The starting design is a nanobody against a haemolysin-type calcium binding-related domain-containing protein from Pseudomonas. Every structure and effect here comes from a prediction model, with no binding measured.

Target: MTARASTAGNDTLTGSSTNDRLQGGKGNDLLQGGDGADIYVFAAGDGQDTINNFSATPDDTDVLSIEGISATNLWLSRDGNNLVIDVTGSDDRVTVKDWYLGSAQKIDVIQAGGASLYANAVDNLVNAMATFGAPAGGEINLTQSQREQLNTVIAANWH

Starting nanobody: QVQLVESGGGLVQPGGSLRLSCAASGFTFRKYAMTWVRQAPGKGPEWIADILKRMPLPRDDSTKGRFTISRDNAKNTLYLQMTSLKPEDTALYYCTALDVSDKDGSNSPEYRGPGTQVTVSS

The two are predicted to dock like this:
Amino acid sequence: MTARASTAGNDTLTGSSTNDRLQGGKGNDLLQGGDGADIYVFAAGDGQDTINNFSATPDDTDVLSIEGISATNLWLSRDGNNLVIDVTGSDDRVTVKDWYLGSAQKIDVIQAGGASLYANAVDNLVNAMATFGAPAGGEINLTQSQREQLNTVIAANWH
Amino acid sequence: QVQLVESGGGLVQPGGSLRLSCAASGFTFRKYAMTWVRQAPGKGPEWIADILKRMPLPRDDSTKGRFTISRDNAKNTLYLQMTSLKPEDTALYYCTALDVSDKDGSNSPEYRGPGTQVTVSS
Repeated sequence: MTARASTAGNDTLTGSSTNDRLQGGKGNDLLQGGDGADIYVFAAGDGQDTINNFSATPDDTDVLSIEGISATNLWLSRDGNNLVIDVTGSDDRVTVKDWYLGSAQKIDVIQAGGASLYANAVDNLVNAMATFGAPAGGEINLTQSQREQLNTVIAANWH
Repeated sequence: QVQLVESGGGLVQPGGSLRLSCAASGFTFRKYAMTWVRQAPGKGPEWIADILKRMPLPRDDSTKGRFTISRDNAKNTLYLQMTSLKPEDTALYYCTALDVSDKDGSNSPEYRGPGTQVTVSS
């Protein structure tokens, strides 16, 4: 696995056809793993990053690792063809480009807070969160009943 | 029919090691995400390790790196290597299997074995 990391600033990290670990760091970064099994790393304070995860090798495993942030602090939504993951209470955001165009664009698993969310379960969360209105930069005012409904869906889909 | 059968549990002293096995049949093993889950009496399930295809997935768990998941797709067998065992590790350990190969699909059923007991005691 080839590790690739950048410093602060708005960077573009492009992986190879081998397995890559891409960590954009602070700033608004574009991460492109290419073929192979890739790990994309996003942490609190990283800003607004975009992942272009097109892969011609569907047997490889691609991972989005969201470090230092609990699954309960993530808000998942669909914007056009993209999957958008907002961190509640901040401006941090990860966009997975063209997630909805087909399986070649989808990341196999998203990890946060020591838990795993597999790609085929992502829309359970997107659909549940959409019932509460469009997220706005991670600030959502939920009633107690809405919070309980959401927590049930989170617990059912994050392993 | 799908079967998951765990083995390798037993009584072990603190500081000891065990290797758990989960033998799988009735499905295309290599296509499934496999996990180890433990459940102590009076507690909820704890997912301790998972492996997707050939990639162990990182987890922040109470085992603190003492447990290693692996799989042998030729033998349809999942493993958990446990080291530095503590009394807190006493639980029923079971494996699960989930077909995640269709990333566009809806949720697939999750299969679970009956488990193997691990008891860490002096």

Numbering is sequential along each chain, not an antibody scheme. CDR2 lies across the target's strands and reaches an acidic loop, while CDR3 meets target Lys106 and Asp108. All three CDRs converge on target Tyr118.

Trial 1 combines Lys53Leu and Lys103Gln. Both lysines form salt bridges with target Asp108 and hydrogen bonds to the target backbone. The pair is predicted to hurt binding badly, and the variant cannot be placed reliably. Removing both positive charges beside that aspartate is a plausible cause.

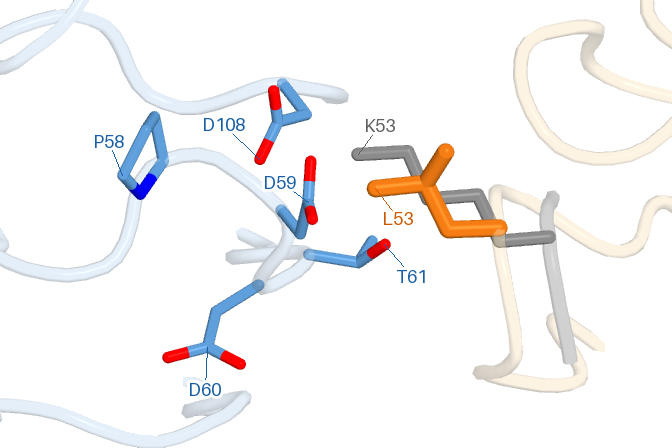
Lys53Leu near target Asp59 and Asp108, with the old side chain gray, the new orange and target residues blue. These views use one predicted model apiece and draw its polar contacts as dashes; a bond that most other predictions lack is treated as absent in the text.

Trial 2 tries Met55Phe and Leu57Val. The methionine rests on target Thr61, the leucine on target Val109 and Tyr118. The nanobody is expected to bind about as strongly as before. Phenylalanine adds target Ala37, and valine trades target Tyr118 for Val63 and Gln111, apparently an even exchange.

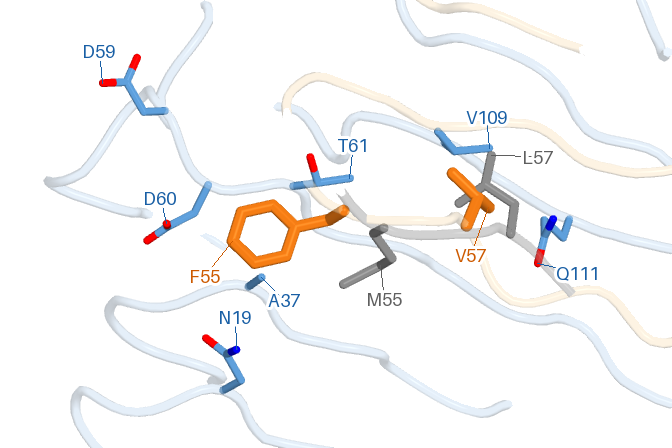
Met55Phe and Leu57Val near target Ala37, Thr61 and Val109.

Trial 3, Lys53Val with Met55Gly, replaces the lysine at the acidic loop and the methionine on target Thr61. Predicted affinity is roughly retained. Valine now touches that threonine, and glycine makes no lasting contact. This lysine's salt bridge seems dispensable here.

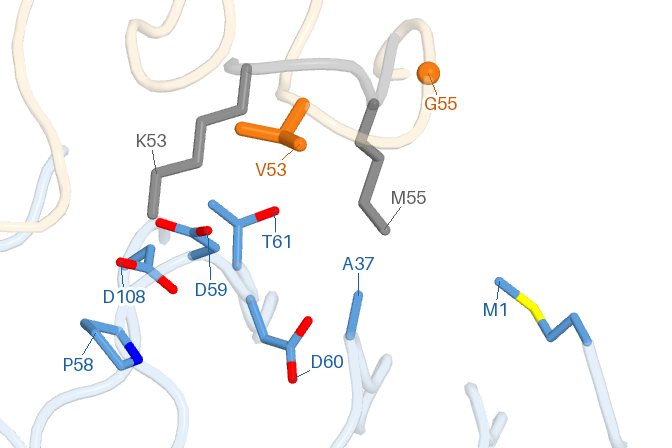
Lys53Val and Met55Gly near target Asp59, Thr61 and Asp108.

Trial 4 is Lys53Arg alone. The lysine hydrogen-bonds to the backbone of target Pro58, Asp59 and Asp60. Computed binding increases, making this the working design. Arginine keeps the salt bridge but only the first of those bonds, while binder Met55, Arg59 and Asp99 gain contacts. Its longer reach may let the interface settle better.

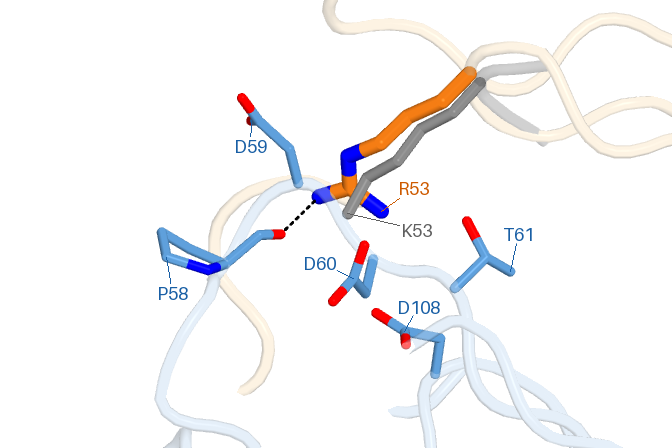
Lys53Arg near target Pro58, Asp59 and Asp108.

Trial 5 pairs Leu52Ile with Met55Phe. The leucine touches target Thr61 and Asp108, the methionine target Ile39, Thr61 and Val63. In silico, it looks like a wash. Isoleucine reaches target Val109 and Tyr118 and phenylalanine adds target Met1, perhaps offset by contacts that binder Leu57 and Asp99 lose.

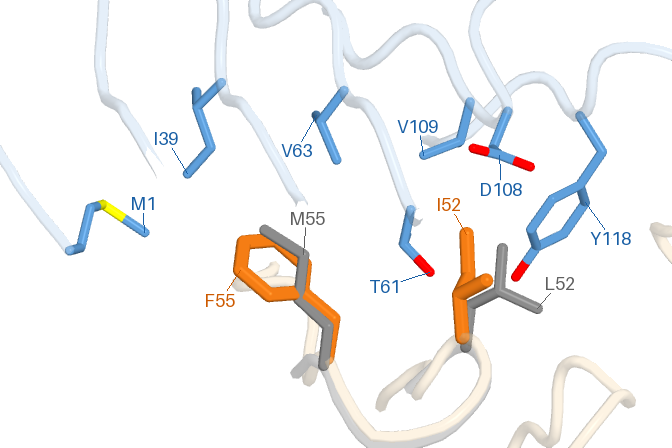
Leu52Ile and Met55Phe near target Ile39, Thr61 and Tyr118.

Trial 6 makes Met55Leu on that same patch, plus Asp104Glu at a salt bridge to target Lys106. The prediction flags an affinity loss. Glutamate keeps the bridge and adds hydrogen bonds to target Ser103, but leucine holds only target Thr61. Thinner packing may be responsible, though neither mutation is isolated.

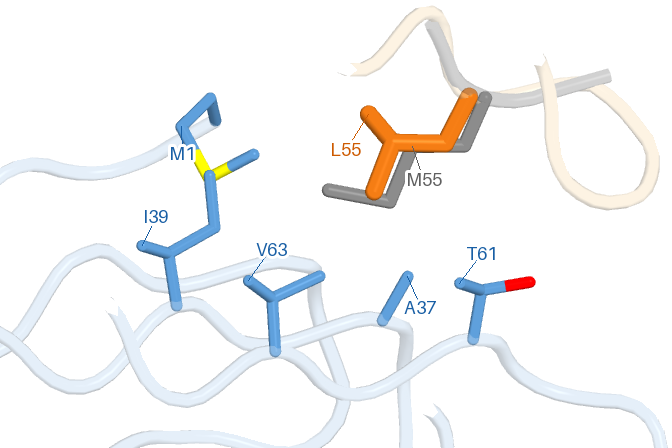
Met55Leu near target Ile39, Thr61 and Val63.

Trial 7 combines Asp50Leu and Lys103Trp. The aspartate hydrogen-bonds to target Ser116 and Tyr118, and the lysine pairs with target Asp108. Modelled binding suffers severely, and no dependable pose emerges. Presumably these hydrophobic side chains cannot replace the polar links.

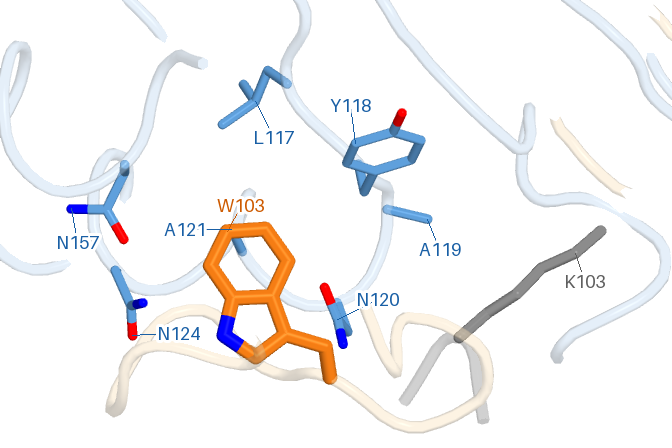
Lys103Trp, laid onto the earlier design's pose, near target Tyr118, Ala119 and Asn120.

Trial 8 is Arg59Tyr. The arginine hydrogen-bonds to target Ser116 and the backbone of target Gly114 and His159. Afterwards, the nanobody is predicted to bind more weakly. Of those bonds, tyrosine keeps only the last, and binder Asp50 and Pro58 lose contacts too. One hydroxyl probably cannot replace arginine's several donors.

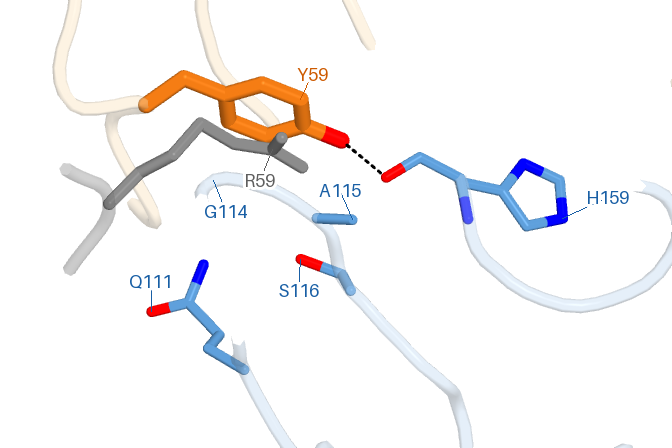
Arg59Tyr near target Gly114, Ser116 and His159.

Trial 9, Ala33Val with Val100Tyr, enlarges two residues that lean on target Tyr118. Predicted affinity improves, and both join the working design. Each keeps that contact, while the new tyrosine also hydrogen-bonds to target Asp108 and lies against target Ala119 and Asn120. A broad ring with a polar tip seems to suit this surface, though the valine may contribute.

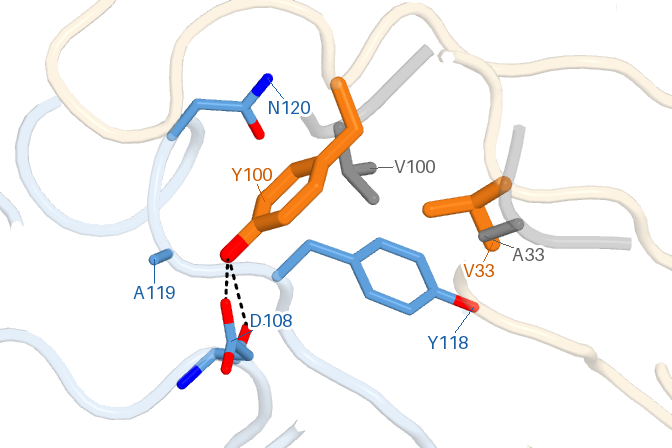
Ala33Val and Val100Tyr near target Asp108, Tyr118 and Asn120.

Trial 10 makes Arg53Gly and Met55Arg. The original arginine engages target Pro58, Asp59, Thr61 and Asp108, and the methionine touches the same threonine. Computed binding drops sharply. Glycine only grazes the target, while the new arginine bonds to the backbone of target Ala37, Asp38 and Thr61. Those bonds apparently cannot make up for what is removed.

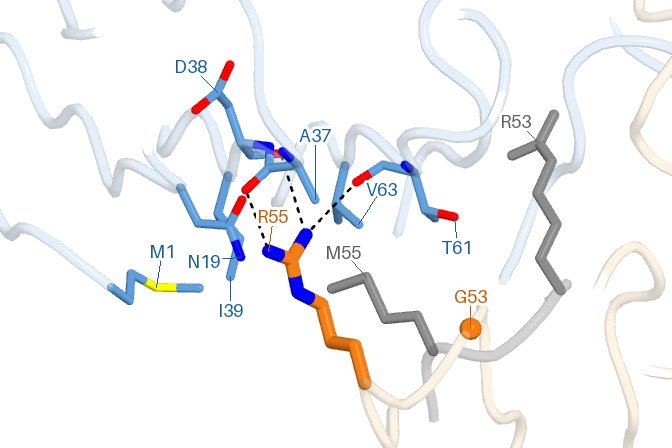
Arg53Gly and Met55Arg near target Ala37, Asp38 and Thr61.

Trial 11 pairs Leu98Ile with Ser108Asn. The leucine contacts target Tyr118 and His159, and the serine just brushes target Asn120. Computationally, this looks like an upgrade, so both are kept. Isoleucine holds the same partners, asparagine sits against target Asn120, and binder Glu110 gains a hydrogen bond to target His159. That suggests a snugger CDR3, although binder Tyr100 loses a bond to the target backbone.

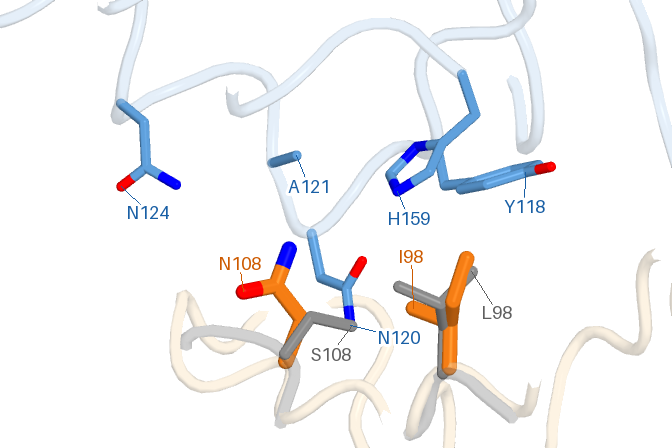
Leu98Ile and Ser108Asn near target Tyr118, Asn120 and His159.

Trial 12, Leu57Gln, changes a residue resting on target Val109. The model flags a large affinity loss. Glutamine still touches the valine, but binder Pro58 and Arg59 lose contacts. A polar amide is likely a poor match for this hydrophobic spot.

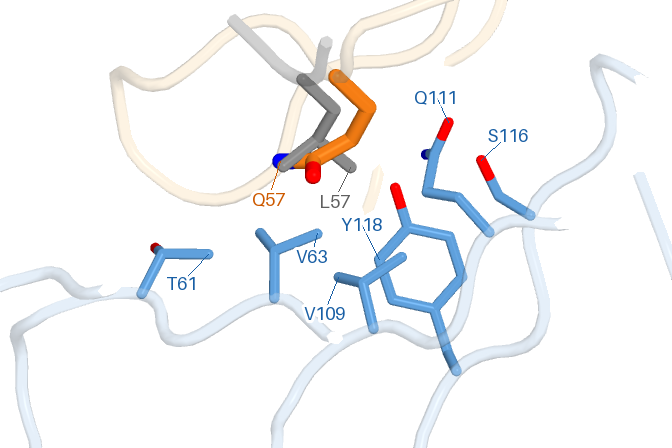
Leu57Gln near target Val63, Val109 and Gln111.

Trial 13 is Met55Val, where the methionine now spans target Ile39 and Thr61. It is predicted to hurt binding greatly. Valine reaches only the threonine. Lost reach may matter, but cannot be the whole explanation, since glycine is tolerated alongside Lys53Val in the starting design.

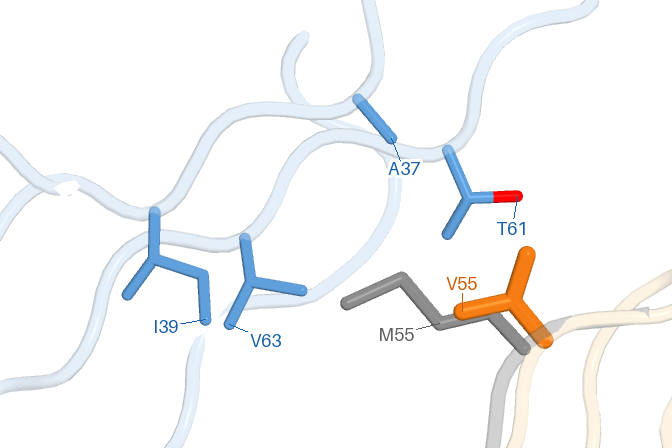
Met55Val near target Ile39 and Thr61.

Trial 14 combines Ile98Leu and Asn107Asp. The isoleucine touches target Tyr118 and His159, and the asparagine skims target Asn120. The variant is expected to bind more weakly. Leucine and binder Glu110 both lose target His159, and aspartate finds no stable partner. A looser hold on the histidine could explain this, as could the added charge.

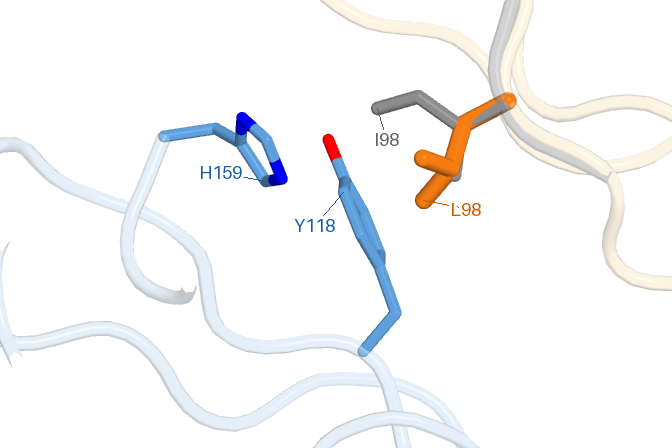
Ile98Leu near target Tyr118 and His159.

Trial 15, Tyr100Arg, replaces the ring covering target Asp108, Tyr118, Ala119 and Asn120. Predicted affinity falls far below the working design's. Arginine keeps only target Tyr118 and forms no salt bridge with the aspartate, so shape seems to matter more than charge here.

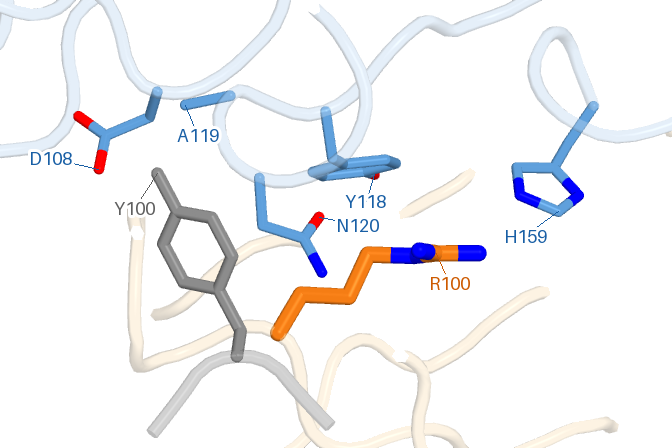
Tyr100Arg near target Asp108, Tyr118 and Asn120.

Trial 16, Arg53Lys with Tyr100Val, restores the starting residues at two positions that engage target Asp108. Computed binding decreases steeply. Lysine still bonds to the acidic loop and valine touches target Tyr118, but neither reaches target Asp108, which probably accounts for much of the loss.

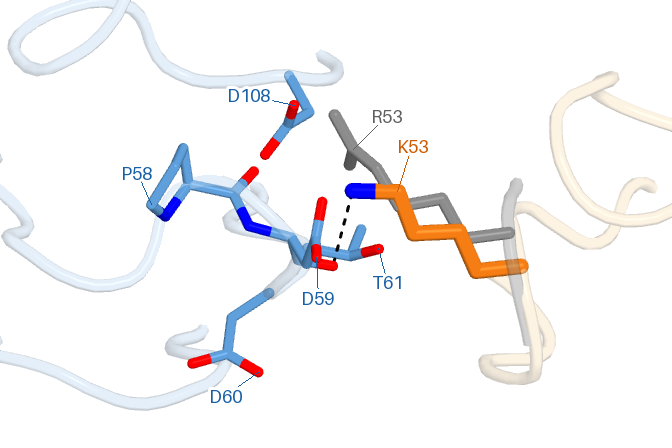
Arg53Lys near target Pro58, Asp59 and Asp108.

The best design comes from trial 11 and carries Ala33Val, Lys53Arg, Leu98Ile, Val100Tyr and Ser108Asn. It is predicted to bind far better than the start, with a confidently modelled interface.

Final nanobody: QVQLVESGGGLVQPGGSLRLSCAASGFTFRKYVMTWVRQAPGKGPEWIADILRRMPLPRDDSTKGRFTISRDNAKNTLYLQMTSLKPEDTALYYCTAIDYSDKDGSNNPEYRGPGTQVTVSS

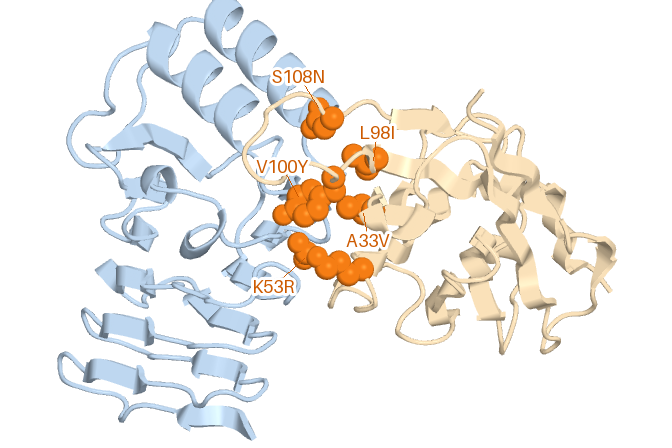
The final complex, with the target pale blue, the binder pale orange and mutated side chains as orange spheres.

The predictions favor a binder that surrounds target Tyr118 and Asp108. Binder Val33, Ile98 and Tyr100 pack around the tyrosine while binder Asp50 hydrogen-bonds to it. The aspartate takes positive charges from binder Arg53 and Lys103, plus a hydrogen bond from binder Tyr100. Elsewhere on the binder, the predictions prefer a large hydrophobic side chain at 55 (methionine or phenylalanine), a nonpolar one at 57 and arginine's multiple donors at 59. They argue against valine at 55, a polar amide at 57, losing the ring at 100, or stripping charges from 50, 53 and 103 two at a time.